# Substitutions in a minibinder against Mini-ribonuclease 3

The target is Mini-ribonuclease 3 from Coprobacillaceae.

Target sequence: MRPELINAGVLAYLGDSVLEVMVRDYLVKESELVKPNDFQKEAIKYVSASFHARFMHDMISEGFFTETEVGIYKRGRNTKGGKNESLEHMHSTGFEAIIGTLYLQKDYERLKIIFDRYKKYVSDK

Starting binder: NKYKKYKKKKYKRFLNDPDISDDQKKEILKEKKKVILSFIKDLIKELGKKDKKSKKYEEILLEMLKIWLDEFLDFGKLN

Predicted starting complex, target first:
């Protein structure tokens, strides 16, 4: 499947699902959390639009993303949302478009690199 | 509750997006179905072990069912 020929909103929708799975898989395997309520609180931090938006802003300025990935992000950020969609959700859609693209390309190595950096970013905050 | 409502809004916006063809919507829902069901199958297998991690697996399974309820109901309509 050629991601450049796919609607960026489609890429972001898939990326949302992929990221949710990645976050929850990570937390069950790697975290020391054992209480049910603590687990859900932690998961929500990683899937928040606020953290996605802040991550994208900082990592683009650091040159972390490739030129192709930045292009995908911009396409996802610029998809048509509802009139009430926040700027944070627009940026989150851009992040998710990258994730959906890499998943469709089966580039699991790059997904791991991005997710490892994102985990560090969220935990450092 | 609020996260569940947010995810329902995402699904609704995806379904109603005029720039996405009905064929593209079906194809991506099939991909989403593969991702989600593969992970849920792993969670159910781990739950069957009834070990220290069972509470974590149960919570994850329940939350995923809550956030994607509408998608799960529509998966049965994919061909």
């Amino acid at each position: 499947m050629r991601p450049e020929l796919i609607n960026a909103g489609v890429l972001a929708y898939l990326g949302d699902s992929v990221l949710e799975v990645m976050v929850r898989d990570y937390l069950v395997k790697e975290s020391e959390l054992v209480k049910p309520n603590d687990f859900q609180k932690e998961a929500i931090k990683y899937v928040s639009a606020s953290f996605h938006a802040r991550f994208m802003h900082d990592m683009i300025s650091e040159g972390f993303f490739t030129e192709t990935e930045v292009g995908i992000y911009k396409r996802g950020r610029n998809t048509k949302g509802g009139k009430n969609e926040s700027l944070e959700h627009m940026h989150s859609t851009g992040f998710e478009a990258i994730i959906g693209t890499l998943y469709l390309q089966k580039d699991y190595e790059r997904l791991k690199i991005i997710f490892d950096r994102y985990k560090k970013y969220v935990s450092d905050k | 509750n609020k996260y569940k409502k947010y995810k329902k809004k995402k699904y609704k916006r995806f379904l109603n997006d005029p720039d996405i063809s009905d064929d593209q919507k079906k194809e991506i829902l099939k991909e989403k179905k593969k991702v989600i069901l593969s992970f849920i199958k792993d969670l159910i297998k781990e739950l069957g072990k009834k070990d220290k991690k069972s509470k974590k697996y149960e919570e994850i399974l329940l939350e995923m069912l809550k956030i994607w309820l509408d998608e799960f109901l529509d998966f049965g309509k994919l061909n």

All structures and binding changes here were computed, not measured, and reflect a model's assessment of each variant's interface.

## Step 1: Position 46

The binder received valine in place of Glu46, a second-helix residue with no steady target contact. Predicted affinity decreased. Valine made no steady contact either, but it suits helices less well, which may have contributed. The starting binder remained the parent sequence.

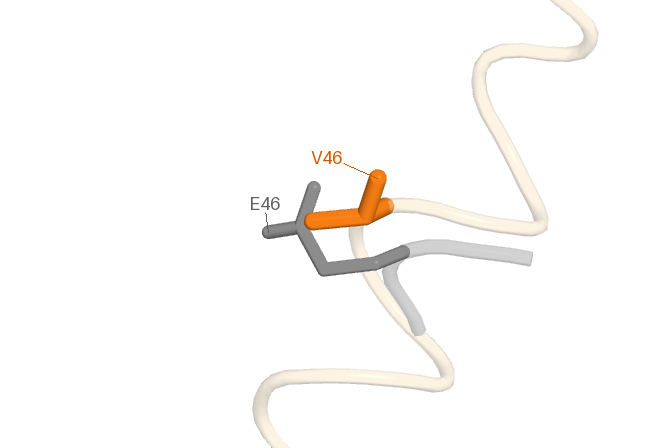
Valine in place of binder Glu46, with no target residue near enough to draw; close-ups show old side chains gray, new ones orange and target residues blue. In every panel, a dashed line is a polar contact in that particular model; the discussion ignores those that don't recur across predictions.

## Step 2: Position 64

Alanine went in place of Met64, which packed from the binder's third helix against target Arg24. The substitution was computed to be unfavorable. Alanine lost that contact, probably being too short for the gap in this setting.

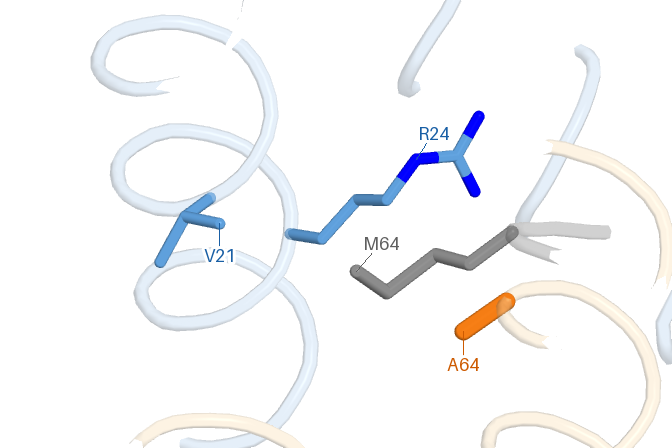
Alanine in place of binder Met64, with target Val21 and Arg24.

## Step 3: Positions 14, 31, 59 and 71

The binder took tryptophan in place of Phe14, lysine in place of Glu31, serine in place of Glu59 and alanine in place of Glu71. On the target, Phe14 had touched Val10 and Tyr13, Glu31 Leu14, and Glu59 Pro36, while Glu71 hydrogen-bonded to Tyr13.

This variant was less likely to bind, by the model. Serine bonded to the target's Val34 backbone, but tryptophan lost Val10, lysine left Leu14 and alanine lost Tyr13. The cost could not be assigned to one substitution.

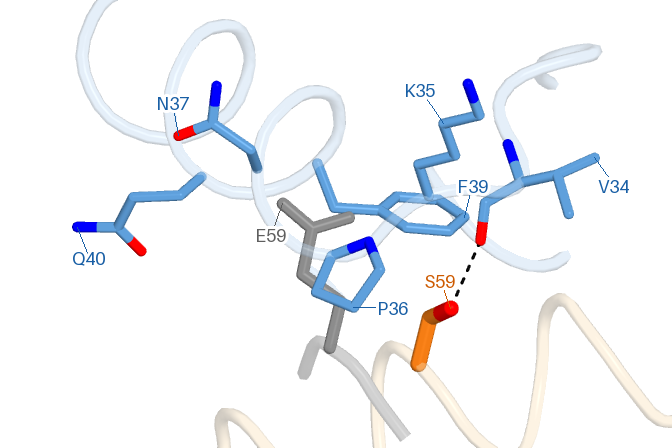
Serine in place of binder Glu59, with target Val34, Pro36 and Phe39.

## Step 4: Positions 35, 39, 57 and 68

This step put isoleucine in place of Val35, serine in place of Phe39, leucine in place of Tyr57 and phenylalanine in place of Trp68. The old residues had covered, respectively, the target's Val18, Val21 and Tyr103; Val21, Arg24 and Asp25; Val28; and Ser17 and Glu20.

The predicted effect was negative. Isoleucine lost Val18, serine kept only Val21 and phenylalanine only Glu20, suggesting that thinner packing along this target helix was costly.

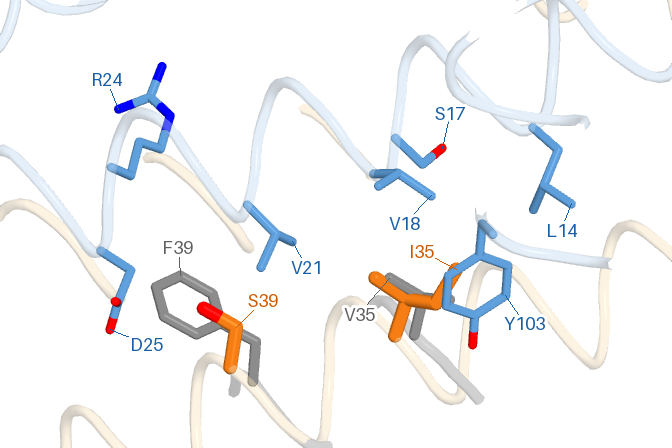
Isoleucine in place of binder Val35 and serine in place of Phe39, with target Val18, Val21, Arg24 and Tyr103.

## Step 5: Position 24

Glutamate went in place of binder Gln24, which grazed target Asn7. Predicted affinity was essentially unchanged. Glutamate only brushed target Ile6 and Asn7, so the position seemed peripheral, and the parent sequence was kept.

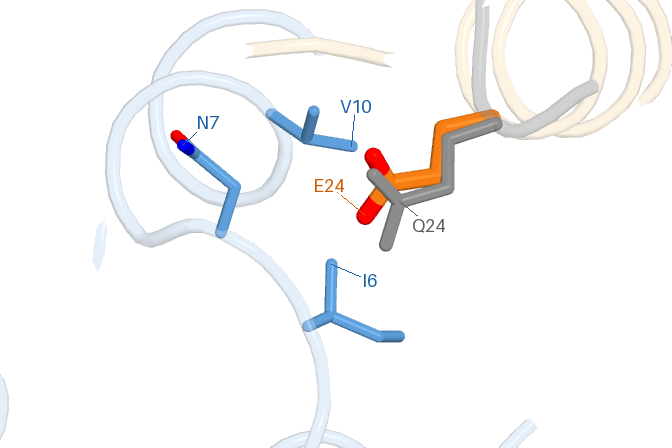
Glutamate in place of binder Gln24, with target Ile6 and Asn7.

## Step 6: Position 19

A binder loop received arginine in place of Asp19, which had a backbone hydrogen bond to target Asn7 and a salt bridge to Lys80. The change was computed to be neutral and was not retained. Arginine bonded to the Lys80 backbone, perhaps offsetting the lost interactions.

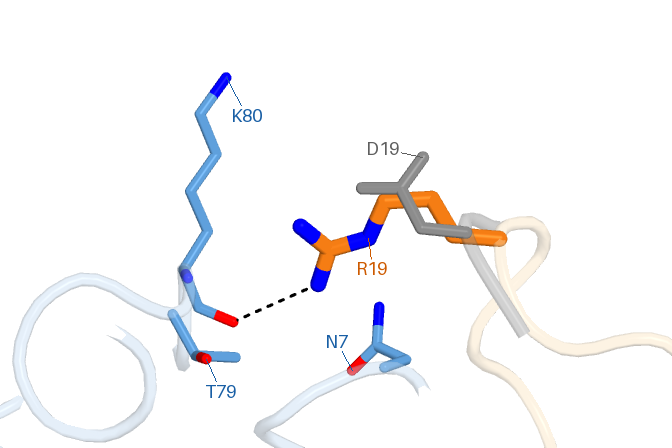
Arginine in place of binder Asp19, with target Asn7 and Lys80.

## Step 7: Position 71

Glutamine was tried in place of binder Glu71, the hydrogen-bond partner of target Tyr13. It was predicted to diminish binding. Glutamine scarcely reached the tyrosine, plausibly because an amide accepts hydrogen bonds less strongly than a carboxylate. Alanine had lost the same bond in step 3.

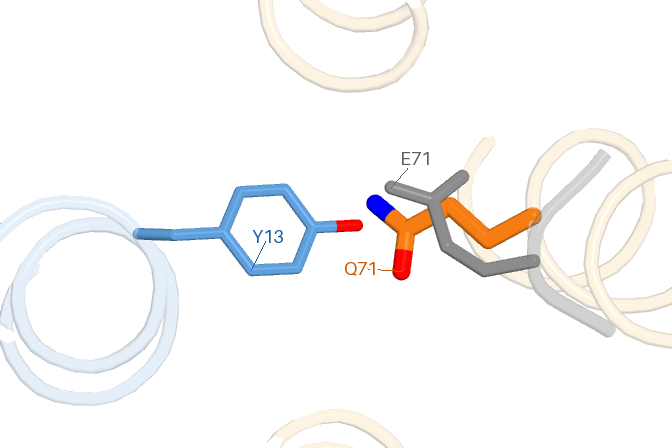
Glutamine in place of binder Glu71, with target Tyr13.

## Step 8: Position 67

The binder took leucine in place of Ile67, which lay against target Glu20. Predicted binding held level, and isoleucine stayed. The similarly sized leucine made the same contact, so branching apparently mattered little.

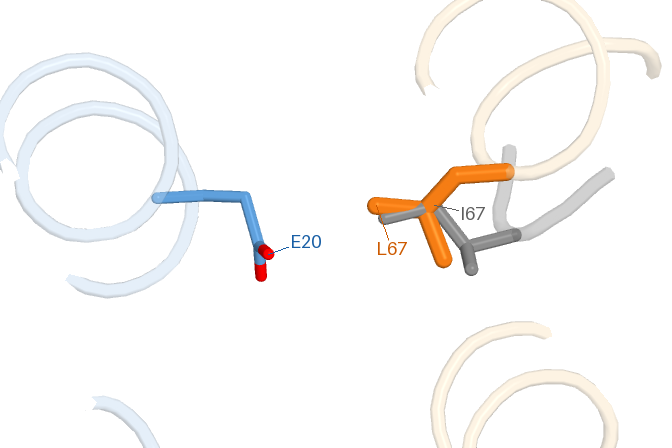
Leucine in place of binder Ile67, with target Glu20.

## Step 9: Position 13

Lysine went in place of Arg13, which formed a salt bridge from the binder's first helix to target Glu85. The predicted effect was negligible. Lysine preserved the bridge, suggesting that either positive residue served. The parent sequence kept arginine.

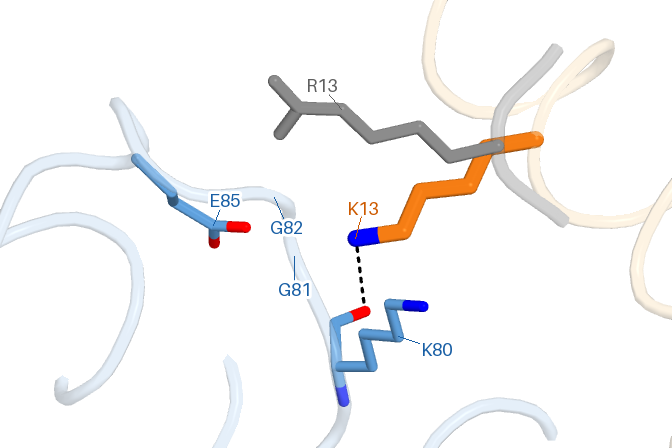
Lysine in place of binder Arg13, with target Lys80 and Glu85.

## Step 10: Position 64

This step tried valine in place of binder Met64, the neighbor of target Arg24. The variant was about as likely to bind, by the model, and was set aside. Valine hardly touched Arg24, so losing that contact could not alone explain step 2. Binder Trp68 gained packing on target Val21, possibly compensating.

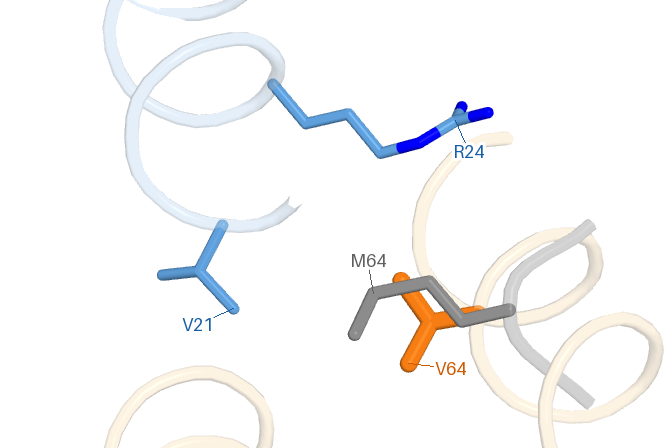
Valine in place of binder Met64, with target Val21 and Arg24.

## Step 11: Positions 10, 20, 53 and 63

The binder received valine in place of Lys10, arginine in place of Ile20, methionine in place of Lys53 and aspartate in place of Glu63. On the target, Lys10 had formed salt bridges with Asp16 and Glu96, Ile20 packed on Asn7 and Val10, Lys53 grazed Val28 and Lys29, and Glu63 hydrogen-bonded to Gln40.

Predicted affinity decreased sharply. Arginine bonded to target Asn7 and aspartate paired with Arg24, but valine left Asp16 and Glu96 without their lysine partner. That loss was a plausible cause, though it was not tested alone.

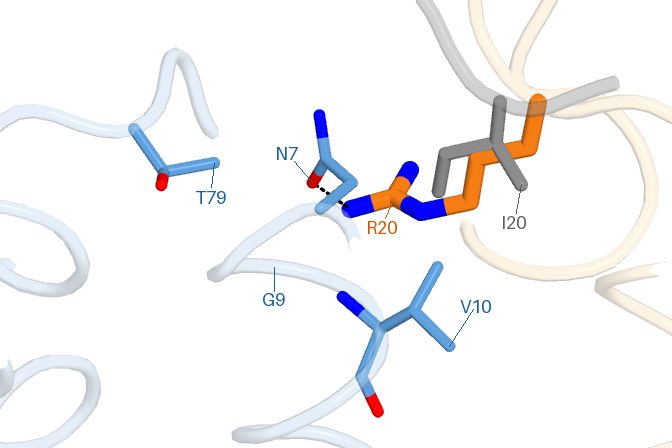
Arginine in place of binder Ile20, with target Asn7, Gly9 and Val10.

## Step 12: Position 7

Arginine went in place of binder Lys7, which formed salt bridges with target Asp16 and Glu20. The substitution was computed to be unfavorable. Despite its matching charge, arginine made neither bridge and only skimmed Glu20. Its broad, flat end may have fitted poorly between the acids.

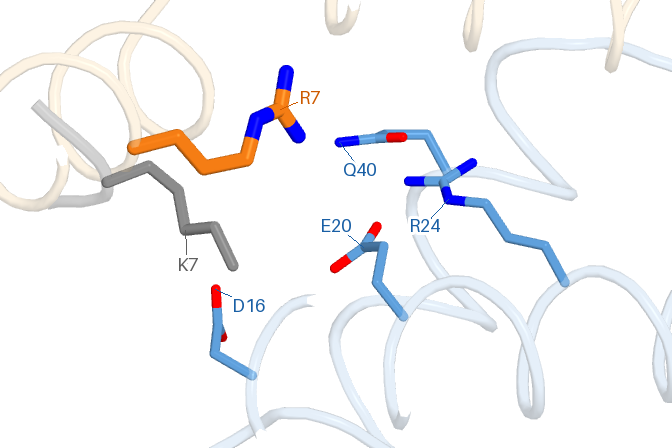
Arginine in place of binder Lys7, with target Asp16 and Glu20.

## Step 13: Position 28

The binder's second helix took alanine in place of Ile28, which packed on target Val10, Tyr13 and Leu14. This was predicted to boost binding, and the variant became the parent sequence.

Alanine only grazed those residues, but binder Ile20 gained target Gly9, and binder Glu31 packed against and hydrogen-bonded to target Tyr103. Removing bulk may have let these neighbors settle closer.

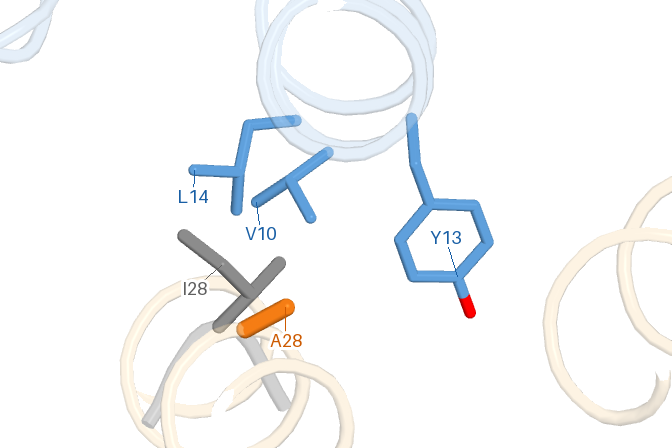
Alanine in place of binder Ile28, with target Val10, Tyr13 and Leu14.

## Step 14: Position 36

On the Ala28 parent sequence, lysine went in place of Ile36, which had no steady target contact. The variant was far less likely to bind, by the model. Lysine just brushed target Ser17, and the contacts did not explain so large a drop. Isoleucine may have supported the binder's own hydrophobic core.

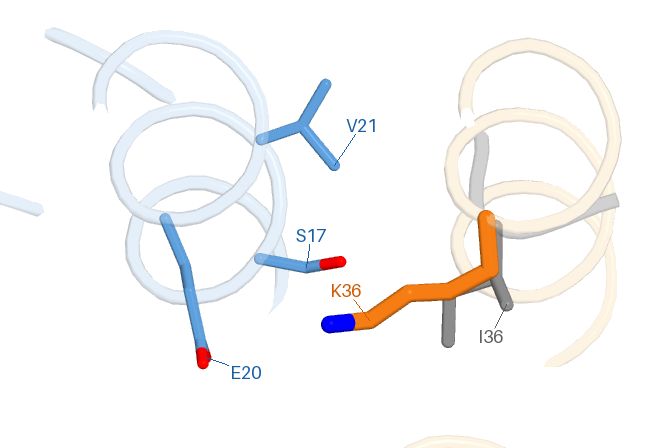
Lysine in place of binder Ile36, with target Ser17, Glu20 and Val21.

## Step 15: Positions 11, 60, 64 and 68

The binder took histidine in place of Tyr11, lysine in place of Ile60, alanine in place of Met64 and methionine in place of Trp68. On the target, Tyr11 had touched Tyr13, Ile60 Arg24 and Val28, Met64 Arg24, and Trp68 Ser17 and Glu20.

Predicted affinity increased, and all four substitutions entered the parent sequence. Histidine added a hydrogen bond to target Tyr13. Lysine bonded to the backbone of target Leu27, Val28 and Glu30, near a helix end where exposed carbonyls suit a positive group. Alanine met target Phe39, and methionine took over Arg24. The third helix appeared to have shifted, which could explain why Ala64 was accommodated here but not in step 2. No substitution could be credited alone.

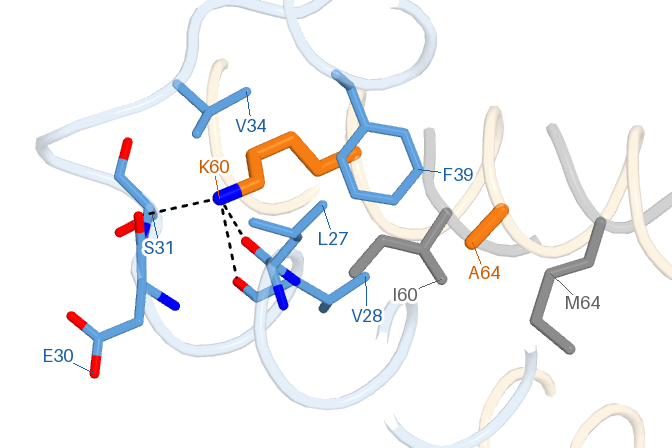
Lysine in place of binder Ile60 and alanine in place of Met64, with target Leu27, Val28, Glu30 and Phe39, the old binder overlaid on the new pose.

## Step 16: Positions 3, 6, 39 and 57

This step put alanine in place of Tyr3, leucine in place of Tyr6, lysine in place of Phe39 and isoleucine in place of Tyr57. On the target, Tyr3 had bonded to Glu20 and packed on Ile44 and Val47, Tyr6 touched His89, Phe39 covered Val21, Arg24 and Asp25, and Tyr57 met Val28.

The predicted effect was strongly negative. The model could not place the binder reliably, so no new contacts could be read. Removing aromatic rings across the interface probably stripped away too much packing.

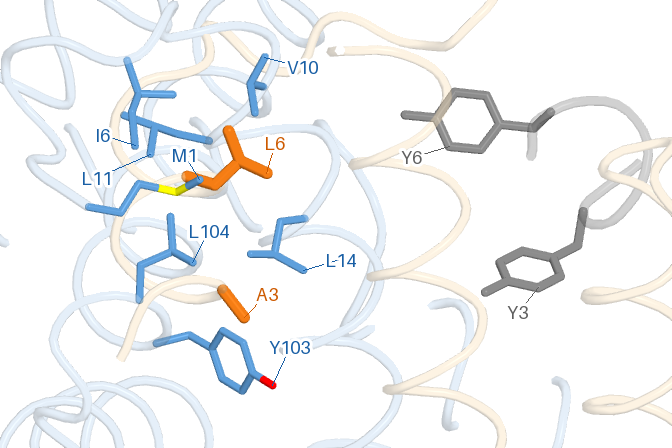
Alanine in place of binder Tyr3 and leucine in place of Tyr6, overlaid on the earlier design's pose, with target Met1, Val10, Leu14 and Tyr103.

## The resulting design

The best design came from step 15 and carried His11, Ala28, Lys60, Ala64 and Met68. It had a confidently modelled interface and was predicted to bind better than the starting binder.

Final binder: NKYKKYKKKKHKRFLNDPDISDDQKKEALKEKKKVILSFIKDLIKELGKKDKKSKKYEEKLLEALKIMLDEFLDFGKLN

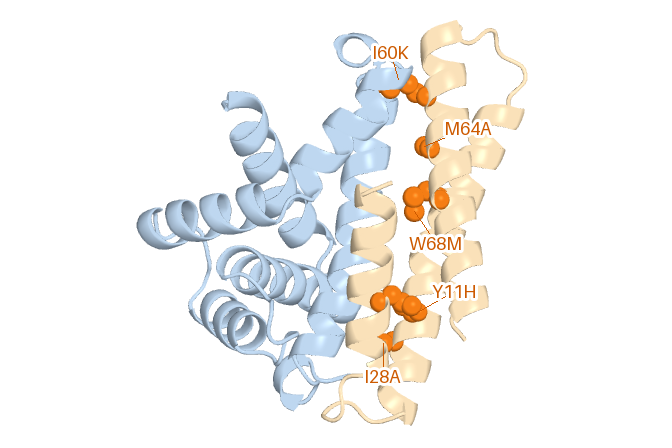
The final complex, with the target pale blue, the binder pale orange and side chains that differ from the start as orange spheres.

## What the target wants from a binder

The predictions favored lysines at binder positions 7 and 10, facing the target's acidic Asp16, Glu20 and Glu96. They favored keeping aromatics at binder positions 3, 6, 14, 39 and 57, chiefly against target Val47, His89, Tyr13, Val21 and Val28, respectively, although these were only changed in groups. A small residue at binder position 28 suited the surface around target Tyr13. His11, Lys60, Ala64 and Met68 were favored as a set, adding hydrogen bonds to target Tyr13 and the backbone around Val28.

Binder positions 13, 19, 24 and 67 tolerated the alternatives tried. The predictions argued against arginine at 7, lysine at 36, valine at 46 and alanine at 64 on its own. Glutamine at 71 was also disfavored in the starting binder, though in the final model Glu71 had lost its bond to target Tyr13 and sat near the like-charged Glu20.